An aspartate in a short loop, flanked by a histidine and a leucine, sits at the centre of this site on a bacterial HTH cro/C1-type domain-containing protein. The binder is an antibody Fv, numbered sequentially along each chain. Nothing here is measured: the structures are computed, and each effect is judged by how a prediction model rates the interface.

Target sequence: MYFRRISDLRVDHDLTQRKVADYLNMNLEVYRRYEKGLREIPVWALVKLAELYHTSTDYLLGRTDNPSPPRA

Starting design: VH: EVQLVQSGAEVKKPGESLRISCKGSGYSFIHYWLTWVRQMPGKGLEWMGRIYAIADVINYSPSFQGHVTISADKSISTAYLQWSSLKASDTAMYYCARTDRYGGSYLAYWGQGTLVTVSS VL: DIQMTQSPSSLSASVGDRVTITCRASQSISSRLNWYQQKPGKAPKLLIYAASSLQSGVPSRFSGSGSGTDFTLTISSLQPEDFATYYCQQGLRGLPGTFGQGTKVEIK

Computed backbone of the complex, before any changes:
Amino acid sequence: MYFRRISDLRVDHDLTQRKVADYLNMNLEVYRRYEKGLREIPVWALVKLAELYHTSTDYLLGRTDNPSPPRA
Amino acid sequence: EVQLVQSGAEVKKPGESLRISCKGSGYSFIHYWLTWVRQMPGKGLEWMGRIYAIADVINYSPSFQGHVTISADKSISTAYLQWSSLKASDTAMYYCARTDRYGGSYLAYWGQGTLVTVSS
Amino acid sequence: DIQMTQSPSSLSASVGDRVTITCRASQSISSRLNWYQQKPGKAPKLLIYAASSLQSGVPSRFSGSGSGTDFTLTISSLQPEDFATYYCQQGLRGLPGTFGQGTKVEIK
Repeated sequence: MYFRRISDLRVDHDLTQRKVADYLNMNLEVYRRYEKGLREIPVWALVKLAELYHTSTDYLLGRTDNPSPPRA
Repeated sequence: EVQLVQSGAEVKKPGESLRISCKGSGYSFIHYWLTWVRQMPGKGLEWMGRIYAIADVINYSPSFQGHVTISADKSISTAYLQWSSLKASDTAMYYCARTDRYGGSYLAYWGQGTLVTVSS
Repeated sequence: DIQMTQSPSSLSASVGDRVTITCRASQSISSRLNWYQQKPGKAPKLLIYAASSLQSGVPSRFSGSGSGTDFTLTISSLQPEDFATYYCQQGLRGLPGTFGQGTKVEIK
């Protein structure tokens, strides 16, 4: 399953795939497969991406168009 | 409201070290690129480099790579520009600036500037 | 790096004049071109982003146009507060945000 916002947000934040993989403490090729939808991203990584981009997991998954982080 | 407050003016001699600061408030500091811009007396604006603090990503203009160090302290929402050994040619106004959006290319918010004077 | 060349370097104009400043990029930057105004002793102020989008709070007499390599900033009727130096800046992702050398607009 492909979640286009995972790639879109990285590009919008002007980050390379290598820098995001480093942030996740993840092998670059493994990250690339998650980003391309060739492997399902684990929940822990999705949560860290939401933190990185100051947004929600629902936004990353396309379940909402509201980019704001969730309320505490 | 978004504010960028820079440290005060500096008068230094060649060979001395210096670190100047830019404190961001009114927004999530670590989630925006923070850019440093130099303006030599009577000259135009020069893009020096930028930092994206949450991911610890730093990019330098080739003209400034190896000549300055950009860093941040996430706990106090502060970015730094640092020289290990100042030269007279470092005399300039230094601005920090932030985009209006995540990863955007334009600099919508600017600090007030820090004047650095390096003379013997 | 992308070089940005502004023309002219300076100009003299009277209040009410139409002023045009051009900016040329050494290679295509699509519409990723920003314009700033700077007055003496002050930080620069963003006027226009994405070649033609007016920043909030900027008077409508300012407009931007162009794409690719050639861009124009226009002030339709110059006001006393518009005497300043203007800079273009390329905004492509992944590259240093290089500024043009500036254009000083002076009172005639």

Binder residues are marked heavy or light throughout, and all others belong to the target. At the start, the loop aspartate, Asp14, forms a salt bridge with heavy Arg50 and a hydrogen bond with the backbone of light Gly94. Heavy Trp33, heavy Tyr52 and heavy Val57 gather around Leu15. Light Arg93 reaches Val11 and Asp12, while heavy His31 and heavy Tyr102 meet His54. This design is the first lead.

Round one changes heavy tyrosine 102 to glycine, and the result scores level with the current lead, which stays. In CDR-H3, the tyrosine lies against His13 and His54 and hydrogen-bonds to the latter, whereas glycine only grazes Asp12 and His13. The ring apparently adds little net benefit despite its contacts.

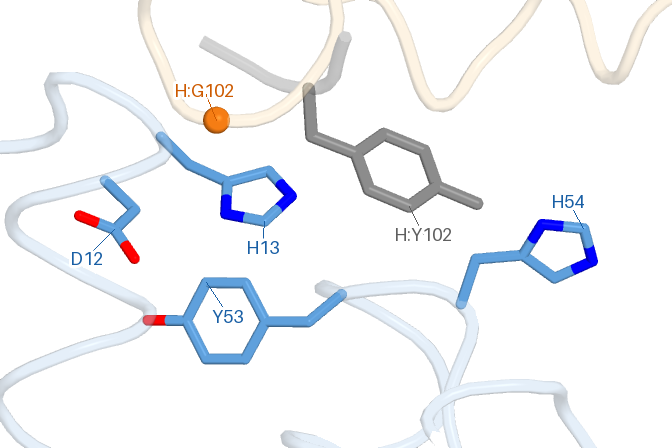
Heavy tyrosine 102 to glycine near Asp12, His13, Tyr53 and His54, with the old side chain gray, the new residue orange and the target residues blue. Each close-up shows one of several predicted models, with close polar atoms joined by dashes; only those that persist from model to model count as bonds in the text.

Round two takes heavy tryptophan 33 to aspartate and is predicted to bind far more weakly. The CDR-H1 tryptophan hydrogen-bonds to the His13 backbone and rests on Leu15. The mutant cannot be placed reliably, so the reason is an inference: aspartate offers neither the indole's hydrogen-bond donor nor its broad nonpolar face, and it brings negative charge toward Asp14.

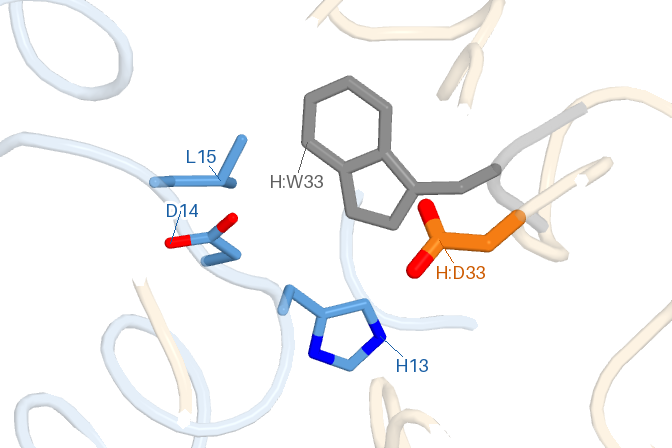
Heavy tryptophan 33 to aspartate, with target His13, Asp14 and Leu15.

Round three pairs heavy tyrosine 102 to leucine with light arginine 93 to leucine, and it scores below the current lead. Light Leu93, in CDR-L3, touches Val11 and Asp14 but lacks the arginine's salt bridge to Asp12 and hydrogen bond to the Val11 backbone. Heavy Leu102 gives up His54 and only brushes Asp12 and His13. Lost polar contacts are a plausible cause, though neither mutation is isolated.

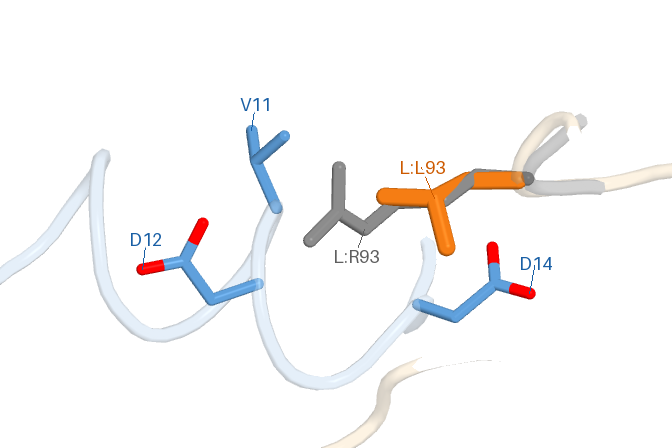
Light arginine 93 to leucine, with target Val11, Asp12 and Asp14.

Round four combines heavy tyrosine 102 to leucine with light glycine 91 to threonine, and the pair is predicted to bind more tightly. Heavy Leu102 sits against His54 without the tyrosine's hydrogen bond or His13 contact, and heavy Ser28 now meets His54 too. Light position 91 has no lasting contact with the target before or after, so any effect there is probably indirect, perhaps through the shape of CDR-L3. The credit cannot be divided, and both mutations enter the current lead.

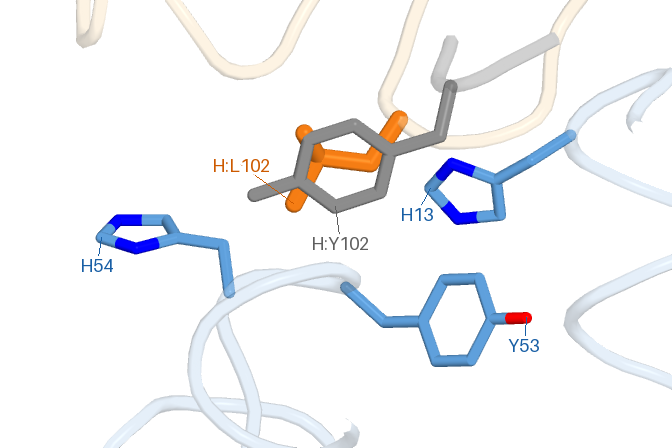
Heavy tyrosine 102 to leucine, with target His13, Tyr53 and His54.

In round five, heavy valine 57 to isoleucine with light arginine 93 to serine is expected to hurt. The CDR-H2 isoleucine keeps Lys19 but loses Leu15. The serine hydrogen-bonds to Asp14, replacing the arginine's wider hold on Val11 and Asp12. Heavy Ala55 gains contact with Tyr23 and heavy Arg101 forms a salt bridge with Asp12, but these seem not to cover the losses.

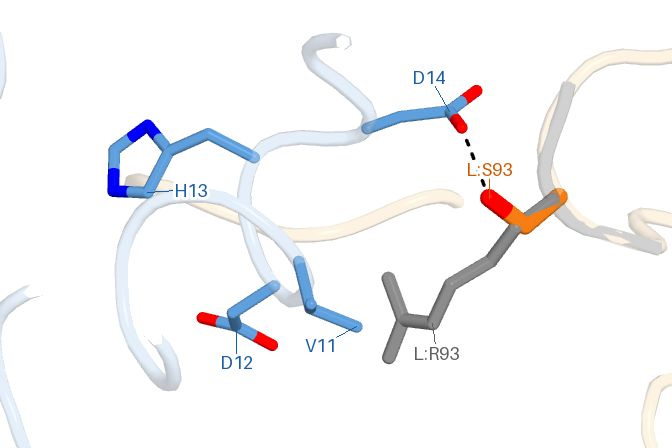
Light arginine 93 to serine, with target Val11, Asp12, His13 and Asp14.

Round six changes heavy glycine 104 to aspartate and light glycine 94 to valine, and it underperforms badly in silico. Heavy position 104 remains at the fringe of Asp12, now with a like charge that may repel it. Light Val94 loses the backbone hydrogen bond to Asp14, possibly because its branching near the backbone disturbs the loop. Either could outweigh the heavy chain's added contacts with His13 and Asp14.

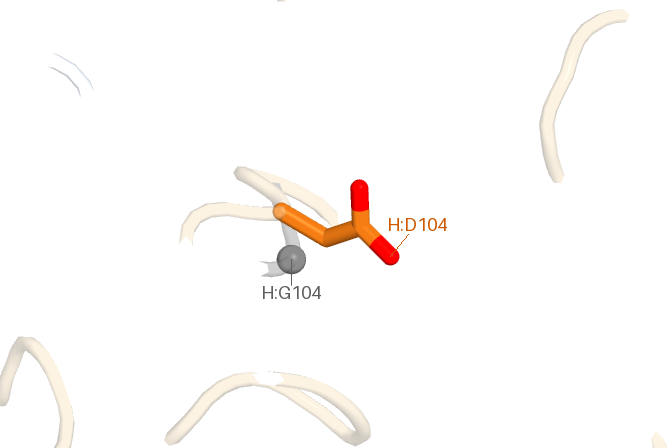
Heavy glycine 104 to aspartate, with no target residue near enough to be drawn.

Round seven, heavy serine 28 to threonine, scores far below the current lead. The CDR-H1 serine touches His54, and the threonine variant yields no dependable model of the complex. The contacts do not explain why one added methyl group costs so much.

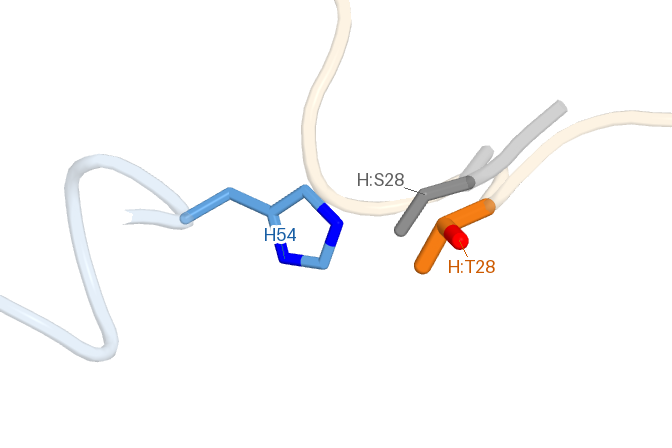
Heavy serine 28 to threonine, with target His54.

With light arginine 93 to glutamate, round eight is predicted to bind much worse. The arginine hydrogen-bonds to the backbones of Val11 and Asp12 and pairs with the Asp12 carboxylate, while glutamate hardly reaches Val11 and Asp14. It cannot donate those hydrogen bonds and is probably repelled by the two aspartates. This fits the declines in the designs carrying leucine or serine here.

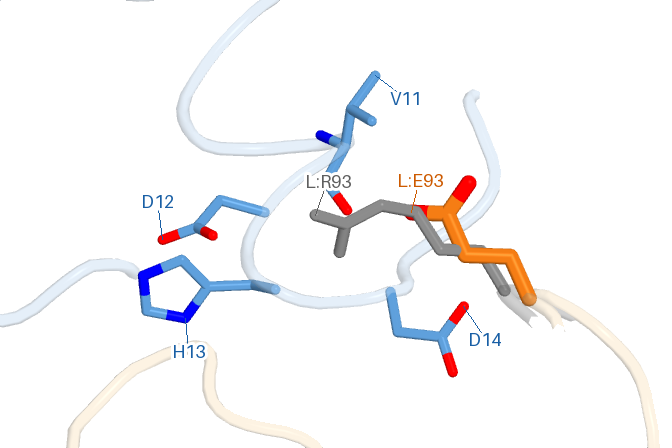
Light arginine 93 to glutamate, with target Val11, Asp12, His13 and Asp14.

Round nine takes light glycine 94 to leucine and outperforms the current lead in silico. The backbone hydrogen bond to Asp14 survives, and the new side chain lies across Asp14, Leu15 and Thr16. Heavy Trp33 picks up contact with Asp14 as light Arg93 lets it go. The likely benefit is more covered loop surface with the polar anchor intact, which the valine design in round six did not achieve. Light Leu94 is carried forward.

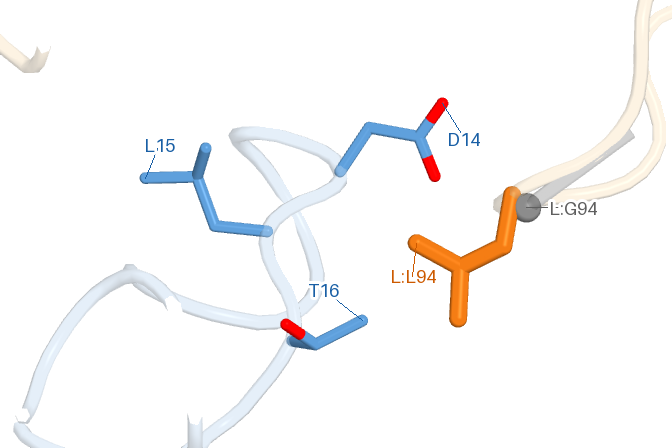
Light glycine 94 to leucine, with target Asp14, Leu15 and Thr16.

Round ten joins heavy serine 28 to lysine with light leucine 94 to tryptophan, and it is predicted to bind far more weakly. The lysine still touches His54, and the tryptophan keeps Asp14 and Leu15 but loses Thr16. Heavy His31 shifts its hydrogen bond from the backbone of Glu51 to that of Leu52. The bulkier side chains may nudge the binder out of register, but such modest changes do not clearly account for so large a drop.

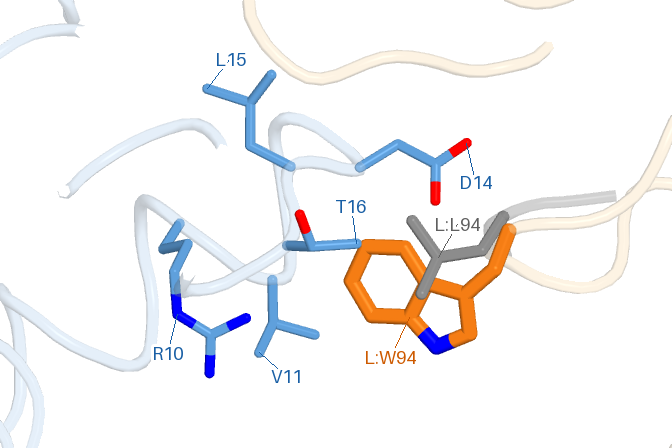
Light leucine 94 to tryptophan, with target Arg10, Val11, Asp14, Leu15 and Thr16.

In round eleven, heavy serine 28 to tyrosine and heavy leucine 102 to aspartate are together expected to hurt greatly. Both original residues lean on His54, and the mutant has no trustworthy placement. Burying a carboxylate where leucine sat could be costly, but round seven shows that a change at heavy position 28 can suffice on its own.

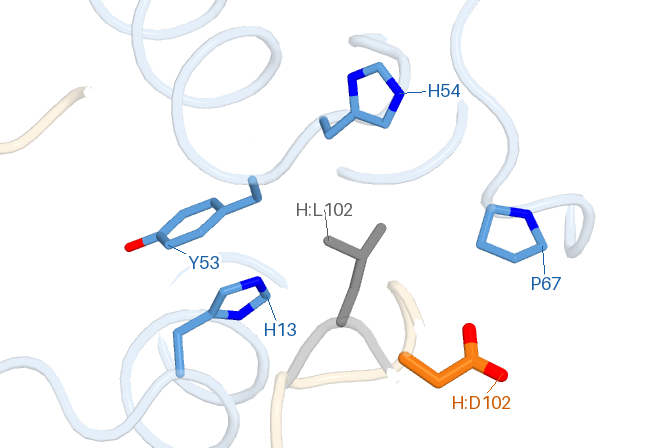
Heavy leucine 102 to aspartate, with target His13, Tyr53, His54 and Pro67.

Round twelve changes heavy arginine 50 to glutamine and scores far below the current lead. The CDR-H2 arginine presses against Asp14 in a salt bridge, while the shorter, neutral glutamine holds no stable contact. Heavy Ser28 also leaves His54, and heavy Ile54 leaves Tyr23. These wider losses suggest that the charge pair helps seat the whole heavy chain.

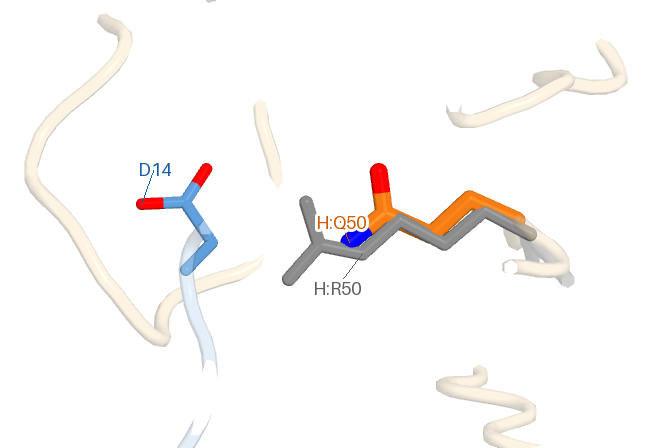
Heavy arginine 50 to glutamine, with target Asp14.

Round thirteen, heavy aspartate 100 to glycine, is predicted to bind better. Neither residue engages the target steadily, but its CDR-H3 neighbours change: heavy Arg101 forms a salt bridge with Asp12, and heavy Gly104 hydrogen-bonds to Asp12 backbone to backbone. Light Arg93 gives up its own bridge to Asp12, and heavy Trp33 its contact with Asp14. Removing a negative charge and adding flexibility may let the loop settle against this acidic patch. Heavy Gly100 joins the current lead.

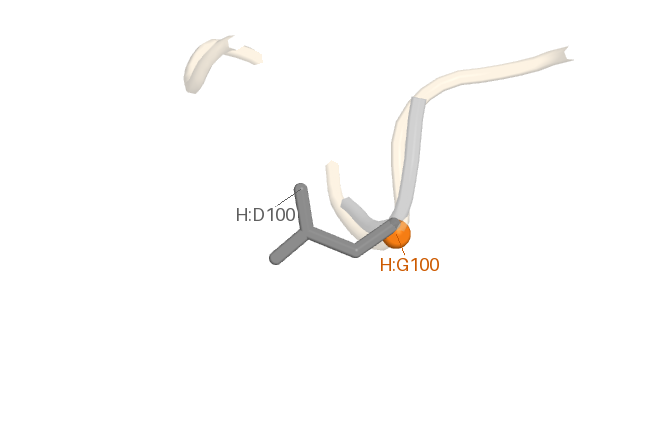
Heavy aspartate 100 to glycine, with no target residue near enough to be drawn.

Round fourteen combines heavy arginine 50 to glycine with heavy glycine 104 to phenylalanine, and it underperforms by a wide margin in silico. The salt bridge to Asp14 disappears. The phenylalanine rests on Asp12 without the glycine's backbone hydrogen bond, and light Arg32 replaces heavy Arg101 as that aspartate's partner. Heavy Trp33 loses Leu15 and heavy Ser28 loses His54, while heavy Leu102 reaches Pro67. Given round twelve, losing heavy Arg50 may be enough, so the phenylalanine's share is unknown.

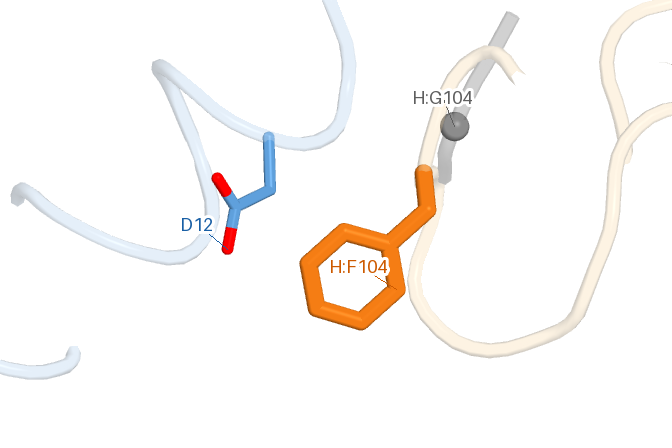
Heavy glycine 104 to phenylalanine, with target Asp12.

In round fifteen, heavy glycine 103 to alanine is expected to hurt. The glycine only skims Asp12 and His13, whereas alanine sits against Asp12 and makes a backbone hydrogen bond with it. However, heavy Arg101 loses its salt bridge, and both heavy Ser28 and heavy Leu102 come away from His54. The local gain seems to cost CDR-H3 its broader fit.

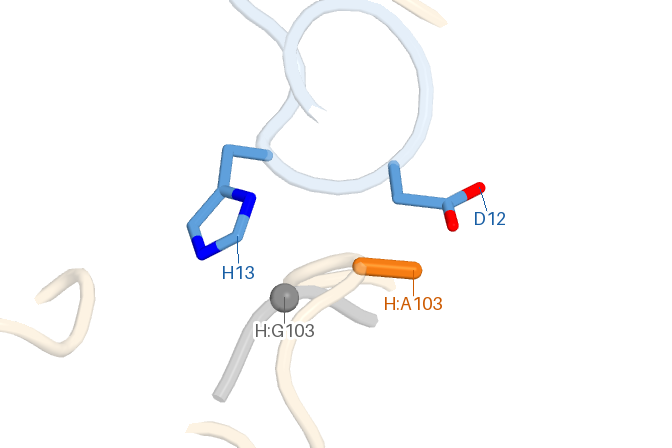
Heavy glycine 103 to alanine, with target Asp12 and His13.

Round sixteen takes heavy arginine 101 to tyrosine and is predicted to bind much more weakly. Tyrosine cannot replace the salt bridge to Asp12 and finds no consistent partner on the target. The hydrogen bond from heavy Gly104 to Asp12 also goes, as does the contact of heavy Ser28 with His54. The arginine probably holds CDR-H3 where its backbone can engage.

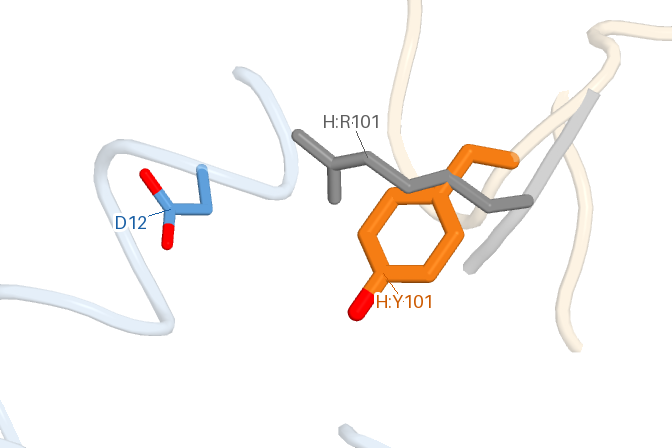
Heavy arginine 101 to tyrosine, with target Asp12.

The best design overall is the lead from round thirteen, which has a confidently modelled interface and is predicted to bind far better than the start. It carries heavy aspartate 100 to glycine, heavy tyrosine 102 to leucine, light glycine 91 to threonine and light glycine 94 to leucine.

Final design: VH: EVQLVQSGAEVKKPGESLRISCKGSGYSFIHYWLTWVRQMPGKGLEWMGRIYAIADVINYSPSFQGHVTISADKSISTAYLQWSSLKASDTAMYYCARTGRLGGSYLAYWGQGTLVTVSS VL: DIQMTQSPSSLSASVGDRVTITCRASQSISSRLNWYQQKPGKAPKLLIYAASSLQSGVPSRFSGSGSGTDFTLTISSLQPEDFATYYCQQTLRLLPGTFGQGTKVEIK

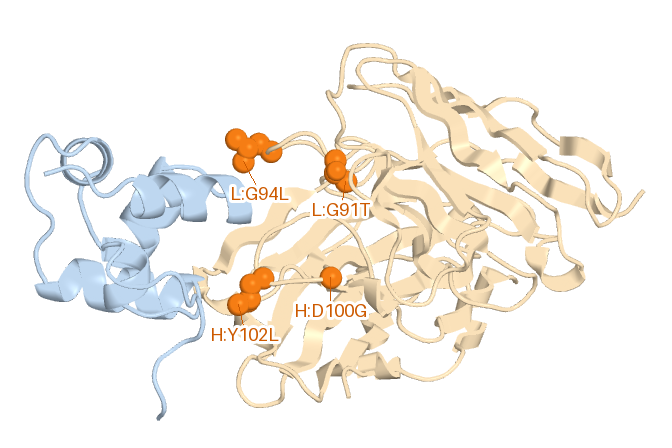
The whole final complex, with the target pale blue, the binder pale orange and the side chains that differ from the start as orange spheres.

The predictions favor a binder that meets each of the site's two aspartates with an arginine: heavy Arg50 for Asp14 and heavy Arg101 for Asp12. They also favor arginine at light 93, which hydrogen-bonds to the Val11 backbone. Its replacements were all tested while it still paired with Asp12, however, and it ends up near the like charge of Arg10. Around Leu15 they favor nonpolar cover that preserves hydrogen bonds, from heavy Trp33 and light Leu94, alongside heavy Tyr52 and heavy Val57. Heavy Ile54 covers Tyr23 and Leu52. At His54, the preferred arrangement is a small serine at heavy 28 with heavy His31 and heavy Leu102, the last supported only together with light Thr91.

In CDR-H3, the predictions favor glycine at heavy 100 and 103, and less certainly at heavy 104, which was never changed alone. They weigh against acidic side chains facing the stretch from Asp12 to Asp14, against removing the arginines, against enlarging heavy 28, and against added bulk that gains one contact while displacing others.